# Reading a minibinder's interface with a SUI1 homolog, swap by swap

The starting design is an 80-residue minibinder that lays a helix and a long loop across the beta strands of its target, the protein translation factor SUI1 homolog from Methanopyrus kandleri.

Target sequence: MQEDDICPVCGLPKELCVCEEVSKETVEKIKIYTEQVRPGKVVTIIEGLDDAGIDLQELASKLKRECACGGTAKEGKIILQGDHRNKVREFLIKKEGFSEDAIEVT

Starting design: SPREDERYARWLIERGGEDFLSDPNWIDEDDPYLVRALRRVFARRRDAKARAVLDALERNPAAPPAVREAVAEARRRLAQ

In silico complex, binder last:
């Protein structure tokens, strides 16, 4: 019983082990970056969320509220008004449970 | 430049859409870039996506007078 329930990597019970989610390495990175739309206007783009099983429209609504900004979800990406790279990263880690290793901020 | 104005207009039509232009915070007080995009591109586009951008601007209470005038001008030219 315990042998079947113990993760060989971390030594924790299988029900408490998160190694698979944490050790799912860089197969799919969430990328957070900015794009200058025109002089004086930038947007934050979040991509790589397709395989995360997340409703992009719902996440976009949460991020707009968290960042107090406008934005939309289109073509597998979320686009936010302004540079919110740090807030988005923090939100994904703390509120959506993503690993720091799964997120690339540039 | 005319190239920059066309790129911004295309971004507004295809990426930013109604969601950005309905937001009071996206539009600057005078916003010469938006005014030029309206005069240069939107006054000649009759497709539904371009129309949706004009509709969103008309609904935006923060749209400054210069932008409102440019939207009205674009509407008049499209009606001709």
């Amino acid at each position: 019983m315990q042998e079947d329930d113990i993760c060989p990597v971390c030594g924790l019970p299988k029900e408490l082990c998160v190694c698979e989610e944490v050790s799912k390495e860089t197969v799919e990175k969430i990328k957070i970056y900015t794009e200058q739309v025109r002089p004086g206007k930038v947007v934050t783009i979040i991509e790589g969320l397709d395989d995360a099983g997340i409703d992009l429209q719902e996440l976009a609504s949460k991020l707009k509220r968290e960042c107090a900004c406008g934005g939309t979800a289109k073509e597998g990406k979320i686009i936010l008004q302004g540079d919110h790279r740090n807030k988005v990263r923090e939100f994904l880690i703390k509120k959506e449970g993503f690993s720091e290793d799964a997120i690339e901020v540039t | 430049s005319p190239r920059e104005d066309e790129r911004y207009a295309r971004w507004l039509i295809e990426r930013g859409g109604e969601d950005f232009l309905s937001d009071p915070n996206w539009i600057d007080e005078d916003d010469p870039y938006l005014v030029r995009a309206l005069r240069r591109v939107f006054a000649r586009r009759r497709d539904a996506k371009a129309r949706a951008v004009l509709d969103a601007l008309e609904r935006n209470p923060a749209a400054p007078p210069a932008v409102r005038e440019a939207v009205a001008e674009a509407r008049r030219r499209l009606a001709q």

All structures and binding outcomes here are predictions, with no experimental measurements behind them.

From the binder's first helix, Y8 rests against target V37 and R38, and W11 against target V37 and V43. In the following loop, F20 and W26 flank target V43, while D19 hydrogen-bonds to target T72. Binder D28 and D31 form salt bridges with target R38, and Y33, in the second helix, meets target R38 and P39.

Each new design modifies the best one so far, called the working design, and is compared with it.

## 1. W26S

What does W26S do to binding?

Prediction: Nothing notable; binding holds steady.

Serine keeps this loop position's backbone hydrogen bond to target K41 but gives up tryptophan's packing against V37, K41, V43 and Q81. Binder D23 gains a salt bridge to target K64 and a hydrogen bond to the G71 backbone, which may compensate. The swap is not kept.

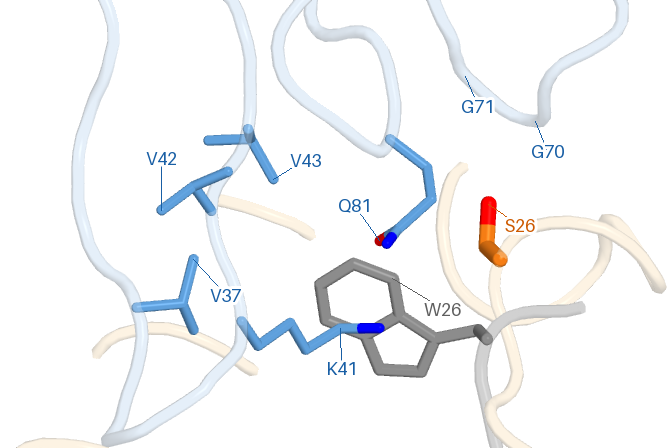
W26S, with the old side chain gray, the new one orange, and target residues, including V37, K41, V43 and Q81, blue. In every panel, a dashed line is a polar contact in that particular model; only those that persist from model to model count as bonds in the text.

## 2. R15Y+Y33W

For binding to the target, is R15Y+Y33W an upgrade or a downgrade?

Prediction: An upgrade.

In the first helix, R15 holds a positive charge near target K77. Tyrosine removes that likely repulsion and lies against target K74 and I79. At binder position 33, tryptophan offers target R38 and P39 a larger ring system. Either swap could be responsible, and both enter the working design.

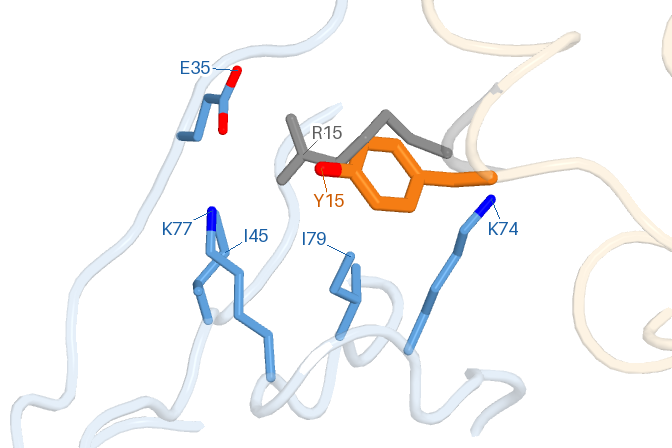
R15Y beside target K74, K77 and I79.

## 3. W26Y

What is the binding consequence of W26Y, in brief?

Prediction: Greatly reduced binding.

Tyrosine still touches target K41 and Q81, but loses V37, V43 and the backbone hydrogen bond to K41. Lost packing alone cannot explain the drop, since serine sheds more and is tolerated in the starting design. W26 stays.

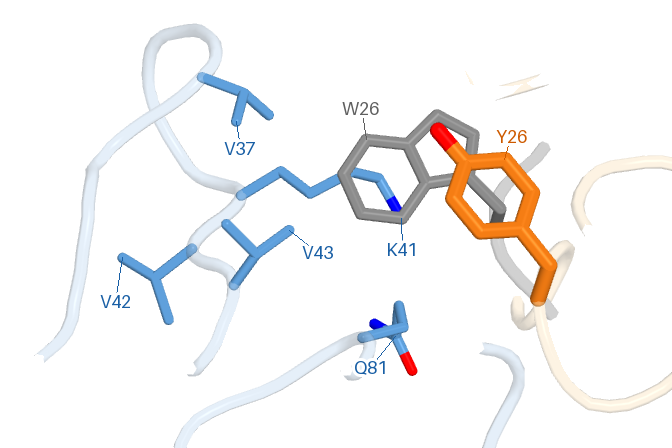
W26Y with target V37, K41, V43 and Q81.

## 4. W33E

A quick check on W33E: gain, loss or wash?

Prediction: A large loss.

Glutamate might seem a natural partner for target R38, but it touches that residue without forming a salt bridge and lets go of P39. Binder W11 also slips off target V43 and I79. The target's arginine and proline appear to prefer a broad ring to a charge here, and W33 remains.

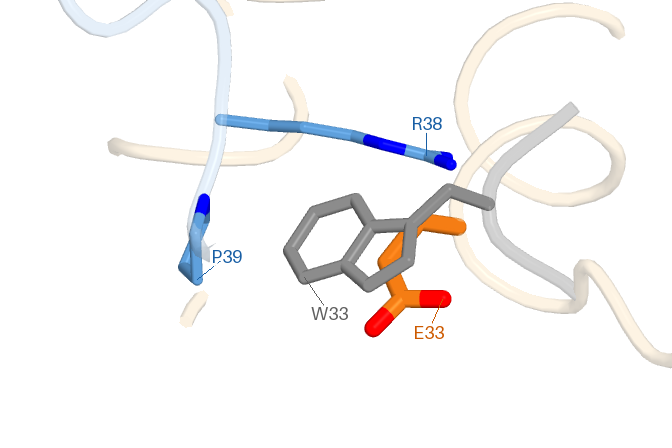
W33E next to target R38 and P39.

## 5. E14K

Should E14K be avoided?

Prediction: No, it boosts binding slightly.

In the first helix, E14 forms a salt bridge and a backbone hydrogen bond with target K74, but sits near the negative E75. Lysine trades those links for a salt bridge to E75, and binder K49 is no longer close to target K74. The charges seem better matched overall, and K14 is carried forward.

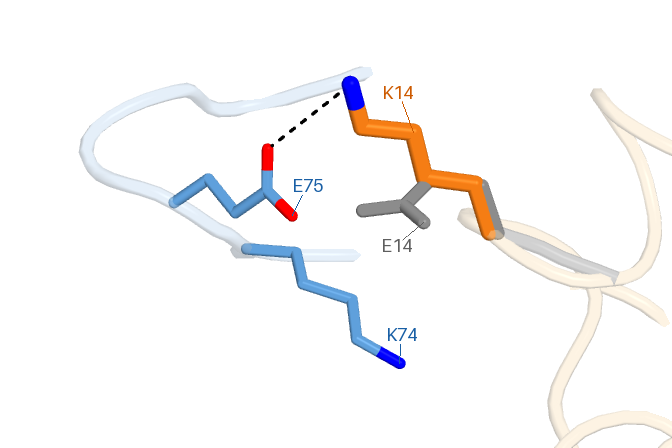
E14K with target K74 and E75.

## 6. N25Q+E29P+Q80S

Would N25Q+E29P+Q80S hurt how this binder sticks to the target?

Prediction: No, it should help a little.

In the loop, N25 makes a backbone hydrogen bond with target K41, whereas the longer glutamine bonds to the backbone of target A68. Binder D19 also gains a salt bridge to target K64. Binder positions 29 and 80 make no lasting contact before or after, though proline may stiffen the loop. The credit cannot be divided, and all three swaps are kept.

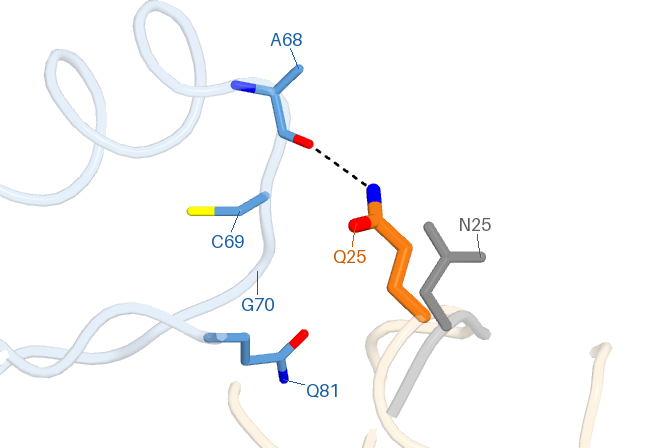
N25Q near target A68, C69, G70 and Q81.

## 7. R3D

What does R3D do to binding?

Prediction: It probably weakens binding.

Neither residue engages the target consistently from this spot early in the first helix. Farther away, binder D19 loses its salt bridge to target K64 and its packing against T72, but the contacts do not show why. The working design keeps R3.

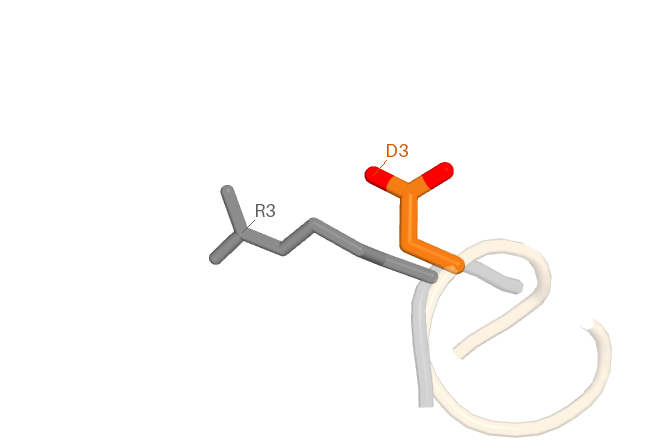
R3D, with no target residue close enough to draw.

## 8. A43P

Is A43P an upgrade or a downgrade for binding?

Prediction: A slight upgrade.

Binder position 43, in the second helix, has no stable target contact as alanine or proline. Proline usually disrupts helices, and the contacts leave this small gain unexplained. P43 joins the working design.

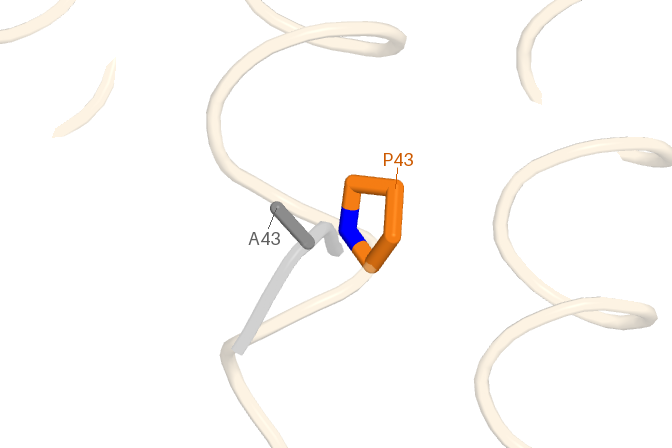
A43P, with no target residue near enough to appear.

## 9. E18Y

How does the effect of E18Y on binding sum up?

Prediction: Reduced binding.

Loop residue E18 forms a salt bridge with target K74, while the uncharged tyrosine finds no regular partner. Binder D19 also loses its polar links to target K64 and T72, and binder Q25 its bond to target A68. The glutamate may help hold this stretch of loop in place, and it stays.

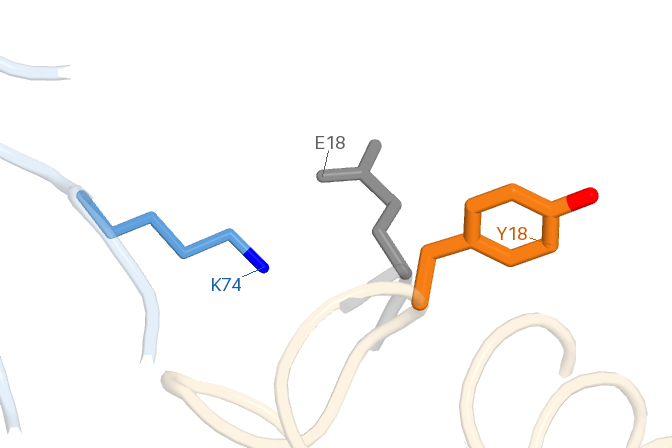
E18Y beside target K74.

## 10. Y15W

Is Y15W a gain, a loss or a wash?

Prediction: A wash.

In the working design, Y15 leans on target I79. Tryptophan keeps that contact and adds target K74, but binder W11 loses touch with I79. The changes plausibly cancel, and Y15 is retained.

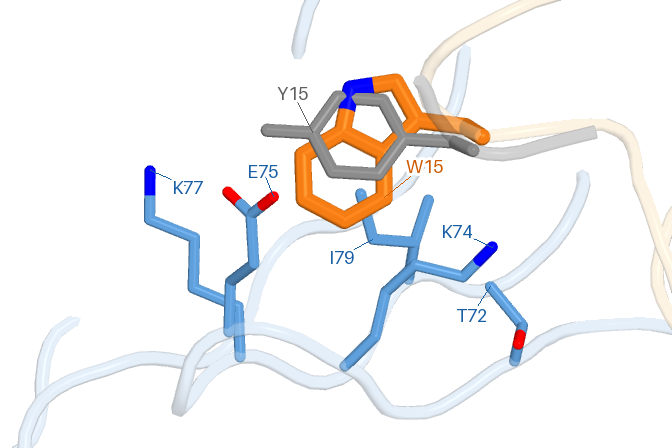
Y15W among target T72, K74, E75, K77 and I79.

## 11. W26L

Should W26L be avoided?

Prediction: Yes, binding drops sharply.

Leucine reaches only target Q81, giving up V37, V43 and K41, including the backbone hydrogen bond. Binder D19 also comes away from target T72. Being hydrophobic is apparently not enough at this loop position, and W26 is kept.

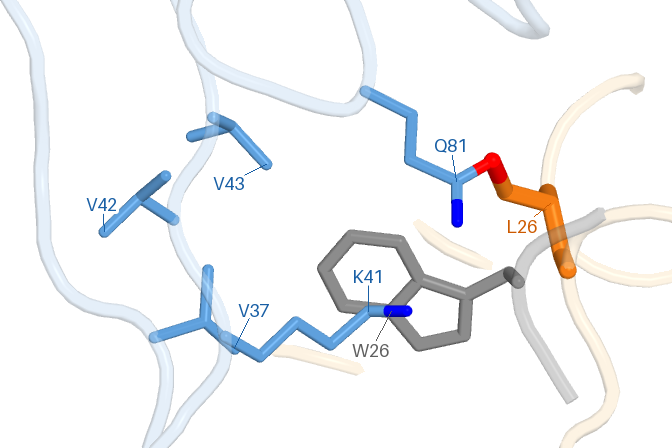
W26L with target V37, K41, V43 and Q81.

## 12. D19E

Would D19E hurt the binder's hold on the target?

Prediction: Yes, it is expected to hurt.

Glutamate preserves the salt bridge to target K64 but loses aspartate's hydrogen bond and close fit with T72. Binder E18 and F20 also part from target K74 and T72, respectively. With the charge unchanged, the extra side-chain length is the likely problem. D19 stays.

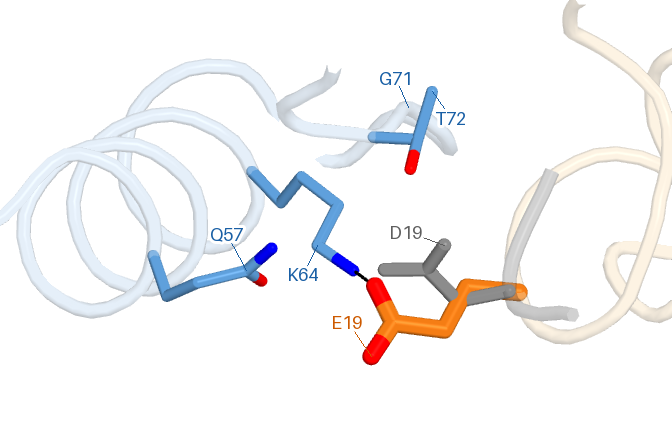
D19E near target Q57, K64, G71 and T72.

## 13. W26Y

What does W26Y do to binding in the current working design?

Prediction: It weakens binding severely.

Tyrosine again touches target K41 and Q81 while missing V37 and V43. This time the backbone hydrogen bond to K41 survives, so keeping that bond is not sufficient, nor can it alone explain serine's tolerance. The working design is unchanged.

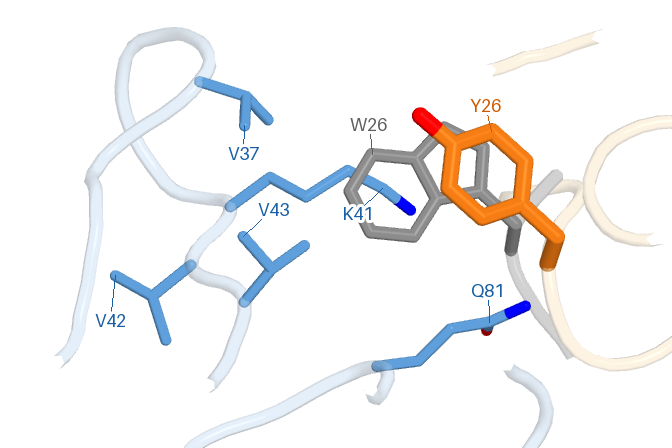
W26Y alongside target V37, K41, V43 and Q81.

## 14. F20L+D28P+W33I

For binding, is F20L+D28P+W33I an upgrade or a downgrade?

Prediction: A steep downgrade.

In the loop, L20 keeps target G71 and T72 but loses phenylalanine's hold on V43 and Q81. Binder P28 only grazes target R38 and K41, where aspartate forms salt bridges. In the second helix, I33 meets target R38 but misses P39. Any of these losses could matter, and none of the swaps is adopted.

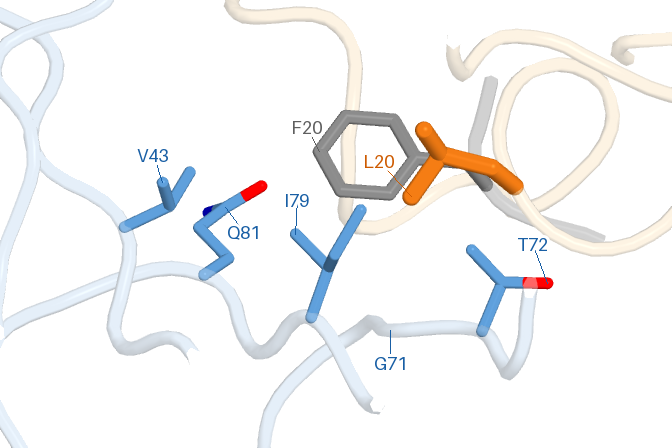
F20L with target V43, G71, T72, I79 and Q81.

## 15. W11V+D31E+W33D

In short, what does W11V+D31E+W33D mean for binding?

Prediction: Greatly reduced binding.

This design cannot be placed reliably on the target, so its new contacts are unknown. It removes the rings that cover target V37, V43 and I79 (binder W11) and target R38 and P39 (binder W33), and lengthens an acid paired with R38. Lost aromatic surface is a plausible cause, though no swap can be singled out. All are discarded.

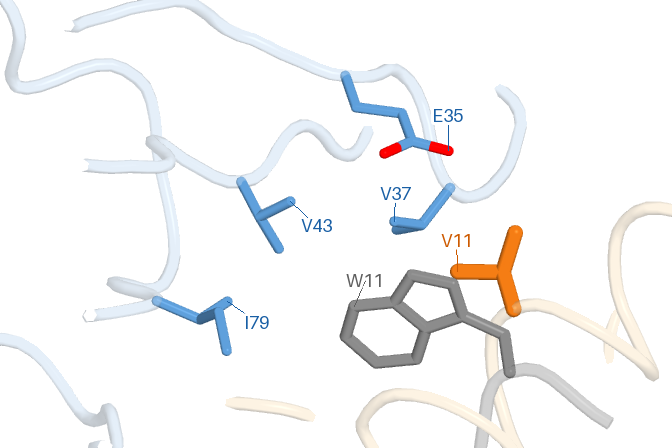
W11V with target E35, V37, V43 and I79.

## 16. K49R

A quick check on K49R: gain, loss or wash?

Prediction: A wash.

From the third helix, arginine makes the same salt bridge to target E75 as lysine, suggesting that either positive side chain serves. Binder Y15 gains contact with E75 to no evident benefit. K49 stays.

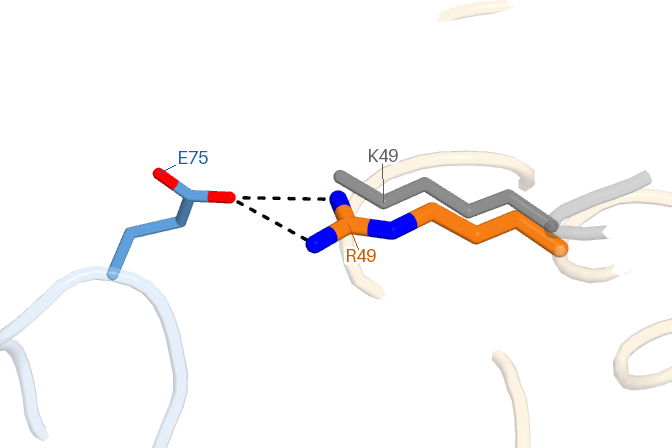
K49R beside target E75.

## 17. W11Y+E18W

Should W11Y+E18W be avoided?

Prediction: Yes, binding falls a long way.

In the first helix, Y11 keeps target V37 and hydrogen-bonds to E35, but lacks tryptophan's reach to V43 and I79. In the loop, W18 settles against target T72, K74 and I79 at the cost of the K74 salt bridge. Binder D19 also loses its bridge to target K64. The new contacts seem a poor trade, though either swap may be to blame, and neither is kept.

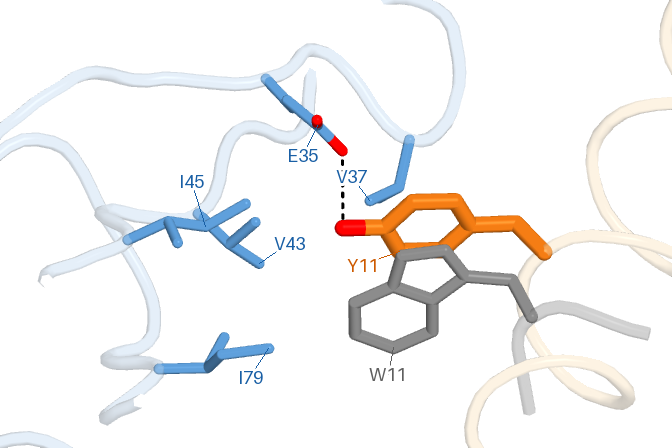
W11Y among target E35, V37, V43, I45 and I79.

## The best design

The best design carries E14K+R15Y+N25Q+E29P+Y33W+A43P+Q80S. It is predicted to bind far better than the starting design, and its interface is modelled with confidence.

Final sequence: SPREDERYARWLIKYGGEDFLSDPQWIDPDDPWLVRALRRVFPRRRDAKARAVLDALERNPAAPPAVREAVAEARRRLAS

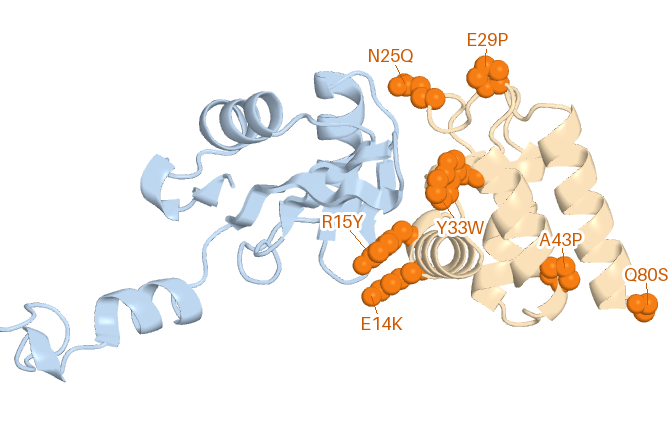
The final complex, with the target pale blue, the binder pale orange, and side chains that differ from the start as orange spheres.

## What this target wants

The predictions favor aromatic cover over the target's strands around V37, V43 and I79, supplied by binder Y8, W11, Y15, F20 and W26. Position 15 accepts tyrosine or tryptophan. At 26, tryptophan is the safest choice: tyrosine and leucine fare very poorly, although serine is neutral in the starting design. Support for W11 and F20 comes from contacts and combined swaps, and for Y8 from contacts alone. At binder position 33, a broad ring spanning target R38 and P39 is favored.

Around that core, the predictions favor matched charges: binder E18 with target K74, binder D28 with target R38 and K41, binder D31 with target R38, and binder K14 and K49 (or R49) with target E75. Binder position 19 is best served by the short aspartate, which engages target K64 and T72 together.

The swaps to avoid, on these predictions, put an acid in place of binder W33, a mid-sized side chain in place of W26, a ring in place of E18, or a longer acid in place of D19. Even a swap that looks conservative can be costly here, so reach and shape deserve as much attention as chemical class.